# Side-chain swaps in a minibinder against a nucleotide adenylyltransferase

The target is a probable nicotinate-nucleotide adenylyltransferase from Rhodospirillales. Its site spans helices, strands and loops, with several arginines alongside a proline, a tyrosine and a histidine.

Target sequence: MLAPSPWGDNRAVRIGLLGGSFNPAHAGHRHVAEIALKRLRLDQVWLLVSPQNPLKPVAGMAPQAQRLDWTNRILAGHPRLIGTGLEARLGTTYSAHTLVKLRQRFPKARFVWLMGADNLAQMTRWRQWKRIFALVPIAILARSPYSRKALAAPAARFMAAYRQKATGARGLAAHQPPAWVFLHTRLHPASATALRAAHLKE

The binder has 80 residues and faces the site mainly with helices 3 and 4.

Starting sequence: NIDPKIKKETLKMARKSATMTLDDVRKEFRRLVKKHPQYDIEEIYEMMMIVFDKLGDNKLLDYAYEVYLELEEEAEEAEE

Here is the predicted structure of the unmutated complex.
């Protein structure tokens, strides 16, 4: 599939957005994206390879072009999973700003923000985090029974009235924001083993 | 909060934790879902997990999680 253009398009499609450093991407990232495609009835998932983390120095982070190459190698052969450096092309460095631009450039697309339970637990540290909830629906992809503690975190408590049941996940992309779901997922055994053996970060 | 009937049934499971297998938890979870049609699978799961988490029963937490995933997969397949 073609990488998304920074100039946008008018496709009426449902797109999951999975942001991260991907330093490097690994089988667990691909697994989460595949679950999201199925559970949320998405047409594509875009893995947004960050230009840099605005909250931390870039020490120990490979150049974005290399991280993008690693990401697309892990995704190779999947027609609906796309690694992209689109944020660098949009000139955005934080998620709320990226989402504003994406909605402007892809006006017929229905975006869902994808993240892990640890991201939800830390989300109030993100610049304009409440605006993210206002711009797009959010799906949390939790991978252990212990991830439930994220539901007690400040962001989850603040937005509790907008939480949808897991049975509503397939309609989430069409839901008016704010709307979010907390989805329990299987940990992929090979990716857990590969992460440990390869000493992978994240 | 937790429905008192669900809490009572879940506490019964916890008292037998030392001898409960995954199959035992599967049987009890499915029985609770059938017995309480006013709640969906996710609601039953969340109430059970609150009890097991308070008790620190990691074995029953892991087993209920696995059974929940099974039930969710069954429900997804039935919708298709």
């Amino acid at each position: 599939m073609l990488a998304p253009s920074p100039w946008g398009d008018n496709r009426a499609v449902r797109i999951g957005l999975l942001g991260g450093s991907f330093n490097p991407a690994h089988a667990g990232h691909r697994h989460v994206a595949e679950i999201a495609l199925k559970r949320l009835r998405l047409d594509q998932v875009w893995l947004l390879v960050s230009p840099q983390n605005p909250l931390k120095p870039v020490a120990g982070m490979a150049p974005q072009a290399q991280r993008l190459d690693w990401t697309n190698r892990i995704l190779a052969g999947h027609p609906r999973l796309i690694g992209t450096g689109l944020e660098a092309r949009l000139g955005t460095t934080y998620s709320a700003h990226t989402l504003v631009k994406l909605r402007q450039r892809f006006p017929k697309a229905r975006f869902v923000w994808l993240m892990g339970a640890d991201n939800l637990a830390q989300m109030t540290r993100w610049r304009q985090w409440k605006r993210i909830f206002a711009l797009v629906p959010i799906a949390i992809l939790a991978r252990s029974p212990y991830s439930r503690k994220a539901l007690a975190a400040p962001a989850a408590r603040f937005m509790a009235a907008y939480r949808q049941k897991a049975t509503g996940a397939r309609g989430l992309a069409a839901h008016q924001p704010p709307a979010w779901v907390f989805l329990h997922t299987r940990l992929h055994p090979a990716s857990a083993t590969a992460l440990r053996a390869a000493h992978l970060k994240e | 909060n937790i429905d008192p009937k669900i809490k009572k049934e879940t506490l019964k499971m916890a008292r037998k934790s030392a001898t409960m297998t995954l199959d035992d938890v599967r049987k009890e979870f499915r029985r609770l879902v059938k017995k309480h049609p006013q709640y969906d699978i996710e609601e039953i799961y969340e109430m059970m997990m609150i009890v097991f988490d308070k008790l620190g029963d990691n074995k029953l937490l892991d087993y209920a999680y696995e059974v929940y995933l099974e039930l969710e997969e069954e429900a997804e397949e039935a919708e298709e």

All structures and binding effects here are computed, and none is an experimental measurement. Each step alters the parent sequence, meaning the best design so far. Residues belong to the binder unless labelled as the target's.

## 1. M49Y

M49, on helix 3, rests against target P145 and R148. In the prediction, M49Y seems to hurt binding and is dropped. The variant cannot be placed reliably, perhaps because a rigid ring fits poorly where flexible methionine lay.

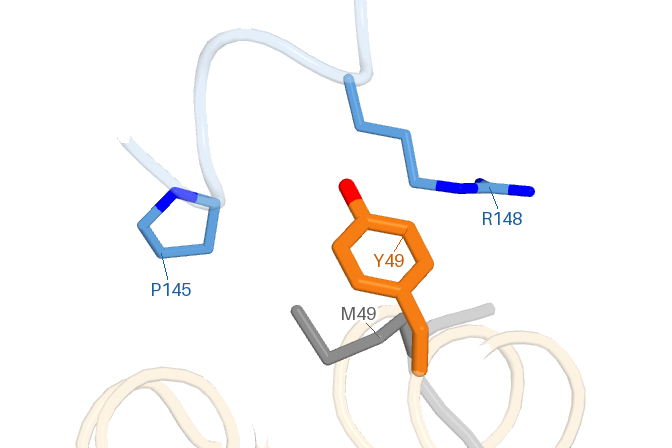
M49Y beside target P145 and R148, with the old side chain gray, the new one orange and target residues blue. Only one of the repeated predictions is pictured each time, with dashes for its possible hydrogen bonds; the description keeps to bonds found in a majority of the models.

## 2. E42V/E66W

E42, on helix 3, forms a salt bridge with target R163 and touches target A166, hydrogen-bonding to its backbone. E66, on helix 4, pairs with target R186. E42V/E66W greatly weakens predicted binding, so the parent sequence stays. No dependable complex emerges. Losing two charge pairs is a likely cause, though their effects cannot be separated.

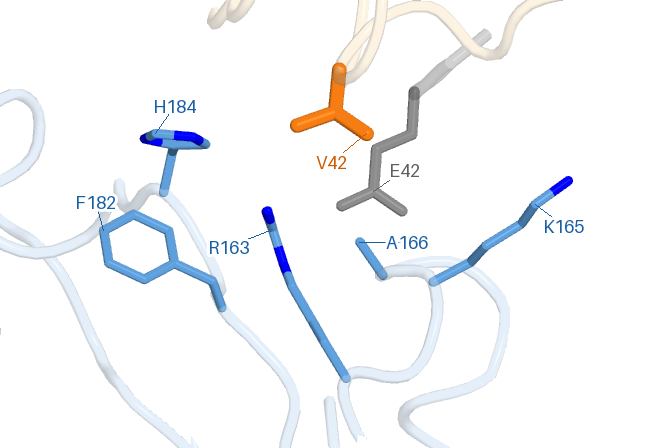
E42V among target R163, K165, A166, F182 and H184.

## 3. D62E

D62, on helix 4, hydrogen-bonds to target Y146. The variant's computed affinity comes out ahead of the parent sequence's, and D62E is kept. Glutamate retains the bond and also packs against that tyrosine, as binder L61 now does. The extra methylene probably allows a snugger fit.

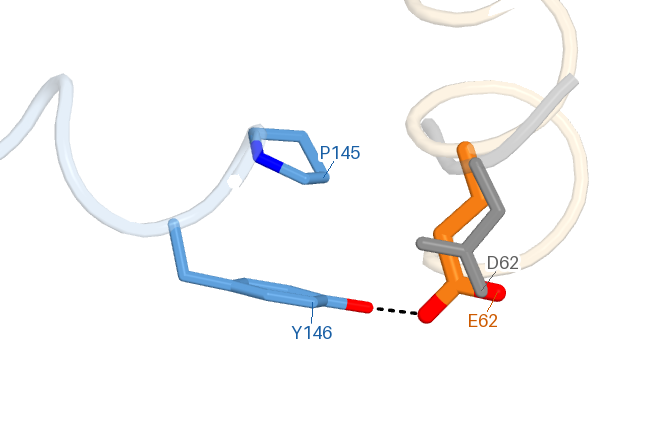
D62E beside target P145 and Y146.

## 4. E66K/E80F

E66 pairs with target R186, while the terminal E80 only grazes target K38 and R41. E66K/E80F seems to hurt modelled binding badly and is discarded. Its placement is uncertain. Lysine could repel target R186, but the phenylalanine may contribute too.

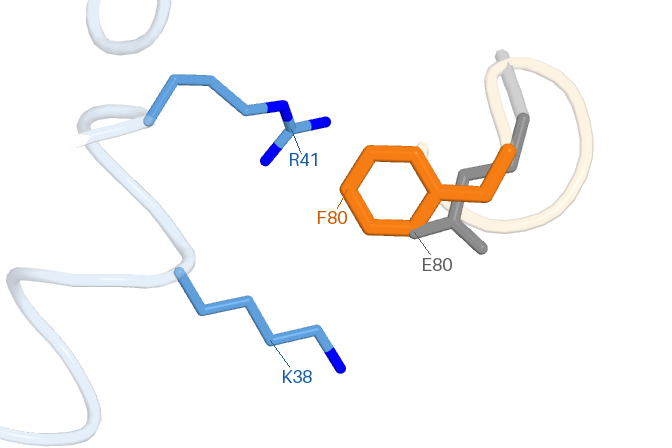
E80F near target K38 and R41, with the variant overlaid on the parent's pose.

## 5. E42I

This swap alone replaces the glutamate linking target R163 and A166. E42I sharply weakens predicted binding and is set aside. No convincing pose remains, plausibly because isoleucine's side chain can supply neither the salt bridge nor the hydrogen bond.

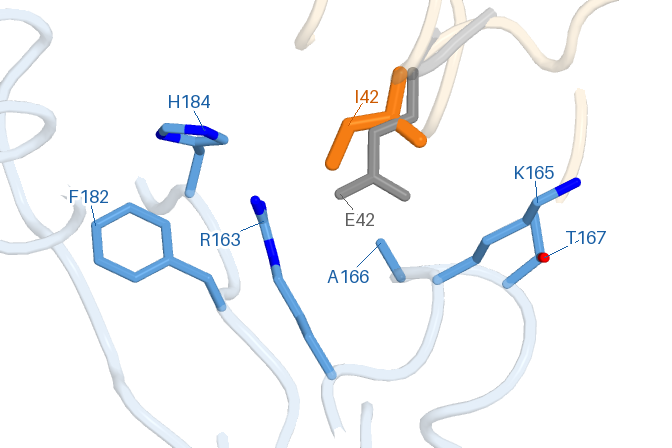
E42I overlaid on the parent's pose, near target R163, K165, A166, T167, F182 and H184.

## 6. E62I/E79D

On helix 4, E62 bonds to and lies against target Y146, and E79 pairs with target R170. Predicted affinity falls behind that of the parent sequence, which stays. D79 keeps its salt bridge, but I62 only brushes target P145 and Y146, and binder Y65 loses its packing against target H184. This suggests position 62 is responsible, without isolating it.

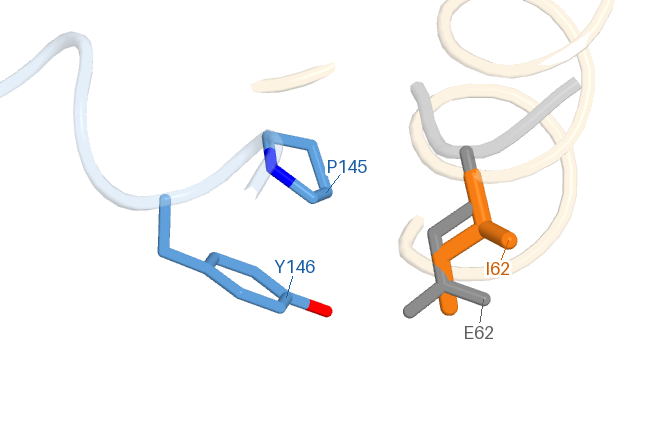
E62I beside target P145 and Y146.

## 7. E46V

E46 sits one helical turn from E42 and shares its partner, target R163. E46V appears to do great harm to computed binding and is dropped. The model finds no reliable arrangement, suggesting that this arginine needs both acids.

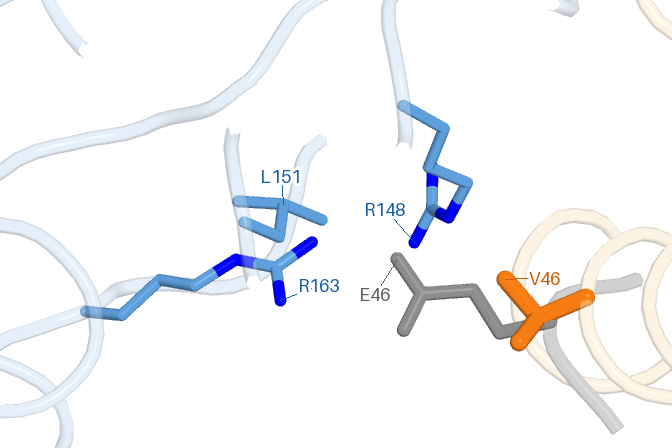
E46V near target R148, L151 and R163.

## 8. D53E

D53, on helix 3, forms a salt bridge with target R148. D53E strengthens predicted binding and joins the parent sequence. The bridge persists, while binder D40 stops packing against target K165. Longer reach may improve the bridge's geometry, but the contacts alone do not explain the gain.

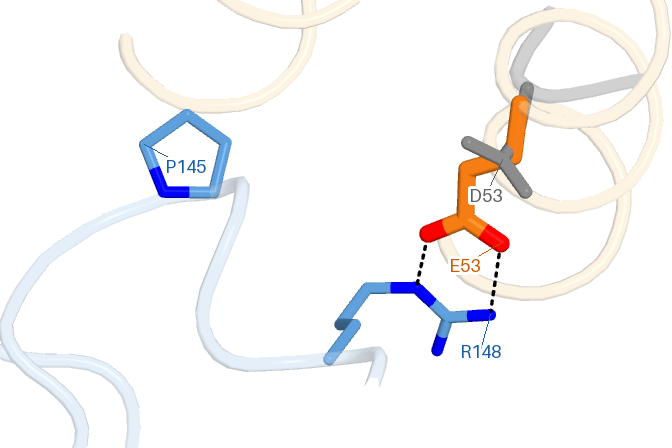
D53E beside target P145 and R148.

## 9. E42D/E62Q

E42 holds target R163 and A166, and E62 holds target Y146. The variant's modelled affinity comes out far behind, and neither swap is kept. With no trustworthy pose, the cause is open: aspartate keeps the charge but may be too short, while glutamine keeps the length but loses the charge.

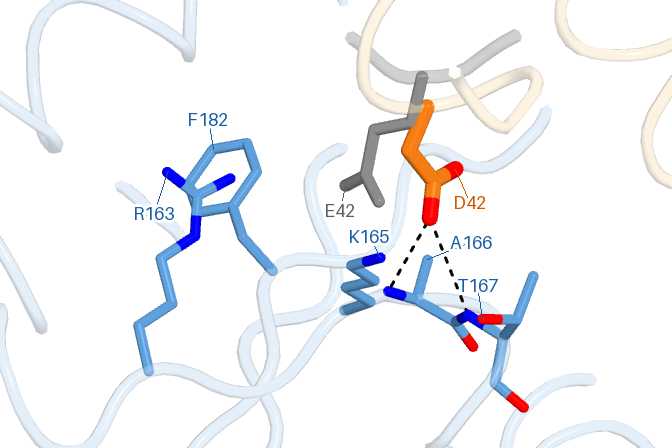
E42D among target R163, K165, A166, T167 and F182.

## 10. I50V/E72D

I50, on helix 3, scarcely reaches target R148, and E72, on helix 4, pairs with target R39. I50V/E72D seems not to matter for predicted binding, so the parent sequence stays. Both shorter residues keep those contacts, which may explain the tolerance. Binder E76 adds salt bridges to target R41 and R170, and E79 packs against the latter, without net benefit.

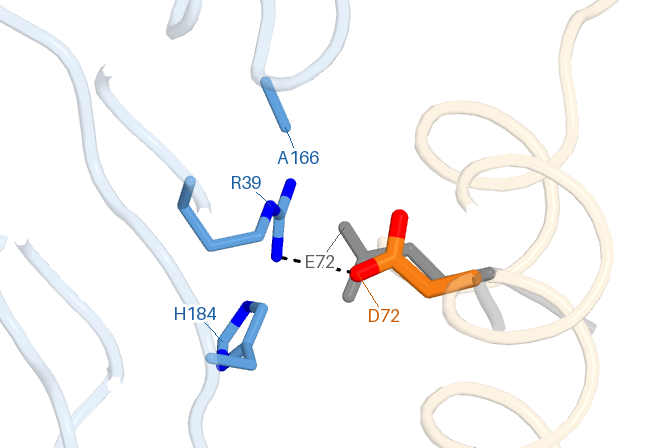
E72D near target R39, A166 and H184.

## 11. Y45R/E73L

Y45, on helix 3, lies against target R148 and H184, while E73, on helix 4, pairs with target R186. Y45R/E73L severely weakens computed binding and is discarded. The complex is no longer well defined. Together the swaps remove a ring and make the binder more positive, probably a poor match for this basic surface.

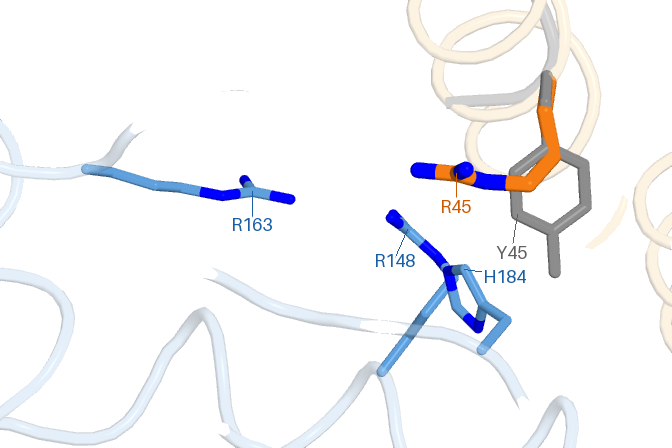
Y45R overlaid on the parent's pose, near target R148, R163 and H184.

## 12. M49S

M49 still contacts target P145 and R148. Predicted affinity for M49S lands far behind that of the parent sequence, which stands. Serine hydrogen-bonds to target R148 but loses the packing. A polar hydroxyl may be costly in a spot suited to nonpolar contact.

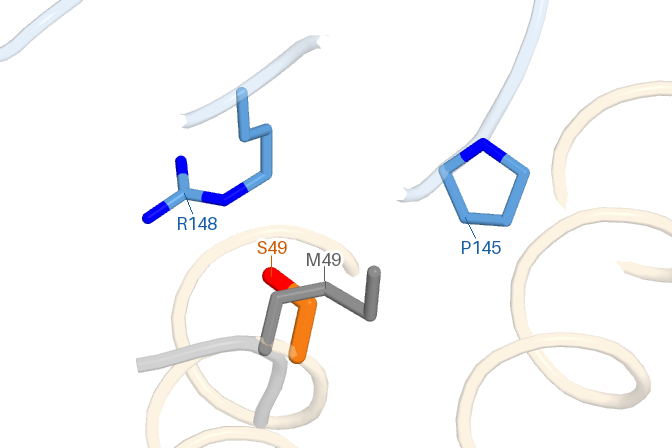
M49S beside target P145 and R148.

## 13. E42Y

Tyrosine replaces the glutamate that engages target R163 and A166. E42Y seems to hurt modelled binding greatly and is dropped. No clear pose results. Tyrosine can hydrogen-bond, but a bulky neutral ring is apparently no substitute for the carboxylate.

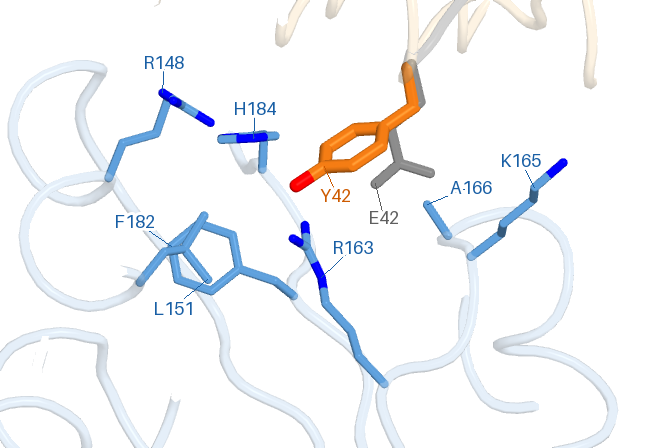
E42Y overlaid on the parent's pose, among target R148, L151, R163, K165, A166, F182 and H184.

## 14. E43D/E76L

E43, on helix 3, pairs with target K165, and E76, on helix 4, with target R39. E43D/E76L strengthens predicted binding, and both swaps carry forward. D43 keeps its salt bridge, while L76 trades its charge pair for packing against target R39. Arginine's aliphatic stem can suit leucine, though either swap could account for the gain.

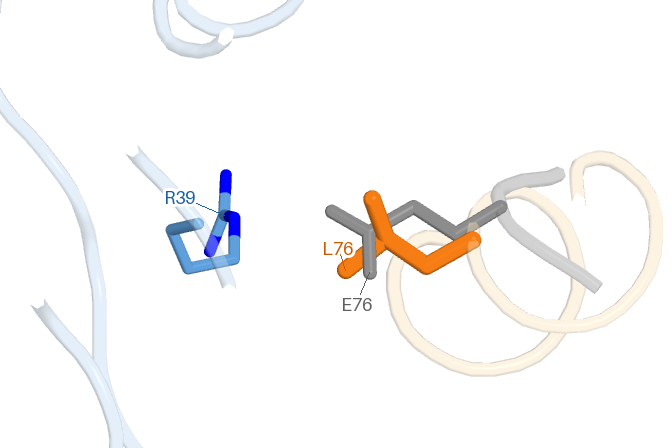
E76L beside target R39.

## 15. M49A

Alanine trims the side chain lying on target P145 and R148 to a methyl group. Computed affinity comes out even with the parent sequence, so methionine stays. A49 still packs against target R148. Given serine's result on an earlier parent, nonpolar character seems to matter more here than length.

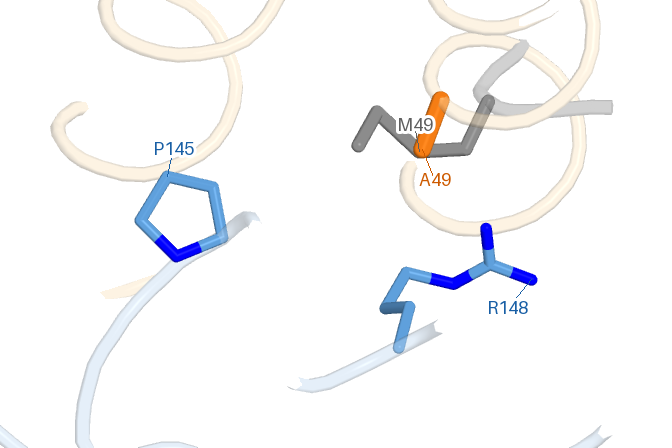
M49A beside target P145 and R148.

## 16. E73W

E73 shares target R186 with binder E66. E73W seems to hurt predicted binding and is not kept. Tryptophan finds no consistent contact with the target, so probably nothing repays the lost salt bridge.

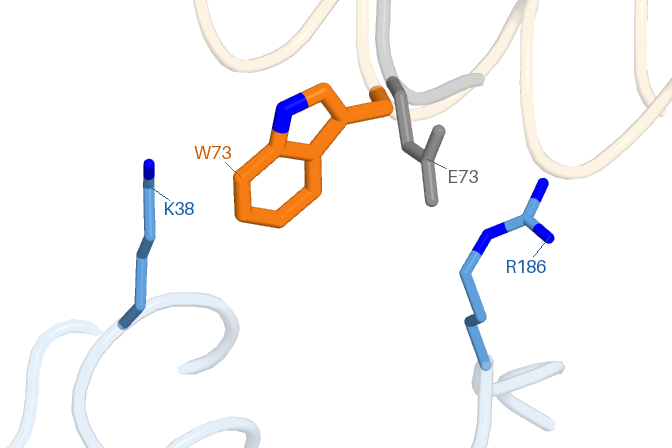
E73W near target K38 and R186.

## 17. L69D

L69, on helix 4, nestles against target H184, T185 and R186. L69D greatly weakens modelled binding and is discarded. Aspartate touches and pairs with target R186, but binder E66 and E73 lose their bridges to it. Target R148 gains a bridge from E46 and loses packing from Y45. The new charge likely competes with its neighbours while giving up leucine's broad contact.

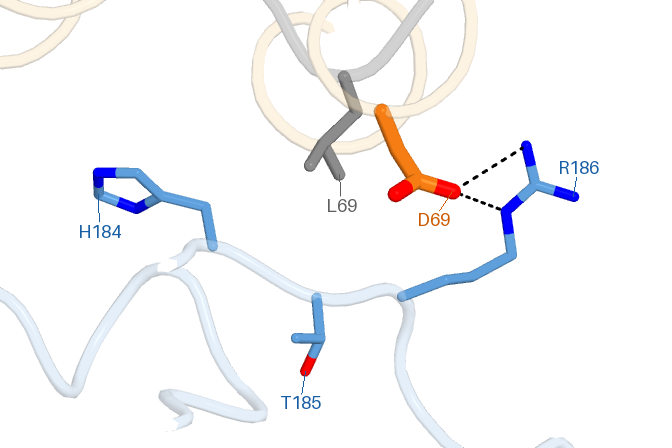
L69D beside target H184, T185 and R186.

## 18. Y65K

Y65, on helix 4, hydrogen-bonds to the backbone of target R143 and T185 and lies against target S144, P145 and H184. Predicted affinity for Y65K comes out far behind, and tyrosine stays. The binder cannot be positioned reliably, presumably because lysine lacks both ring and hydroxyl and brings positive charge near arginines.

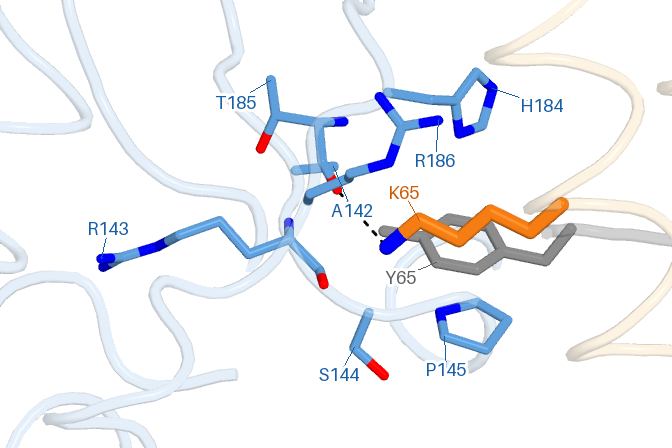
Y65K among target A142, R143, S144, P145, H184, T185 and R186.

## The best design and what the predictions favor

The best design carries E43D/D53E/D62E/E76L. Its predicted binding is far better than the starting design's, and its interface is modelled with confidence.

Final sequence: NIDPKIKKETLKMARKSATMTLDDVRKEFRRLVKKHPQYDIEDIYEMMMIVFEKLGDNKLLEYAYEVYLELEEEALEAEE

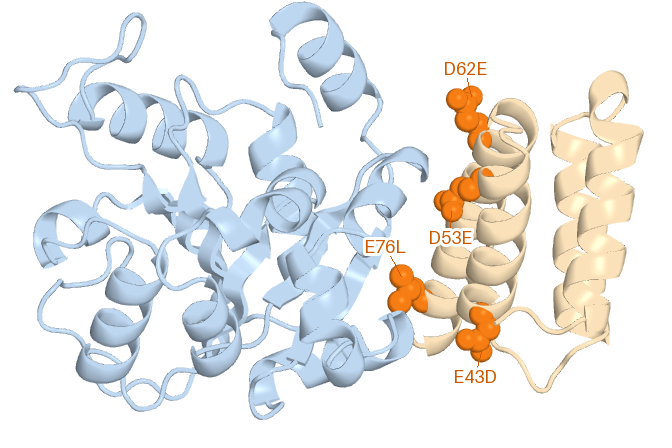
The final complex, with the target pale blue, the binder pale orange and side chains that differ from the start as orange spheres.

The predictions favor an acidic face surrounding aromatic and nonpolar contacts. On helix 3, they favor glutamates at 42 and 46 for target R163, and at 53 for target R148. On helix 4, they favor E62 against target Y146 and E73 against target R186, with Y65 reaching the target's backbone and L69 packed beside it. Position 49 accepts methionine or alanine.

Support for keeping Y45 and E66, and for adopting D43 and L76, comes only from paired swaps. Shortening positions 50 and 72 together appears harmless.

The predictions argue against hydrophobic or aromatic replacements for the acids facing target R163 and R186, tyrosine or serine at 49, and added positive charge on the binding face. Even negative charge needs careful placement, since aspartate at 69 is strongly disfavored despite forming a salt bridge.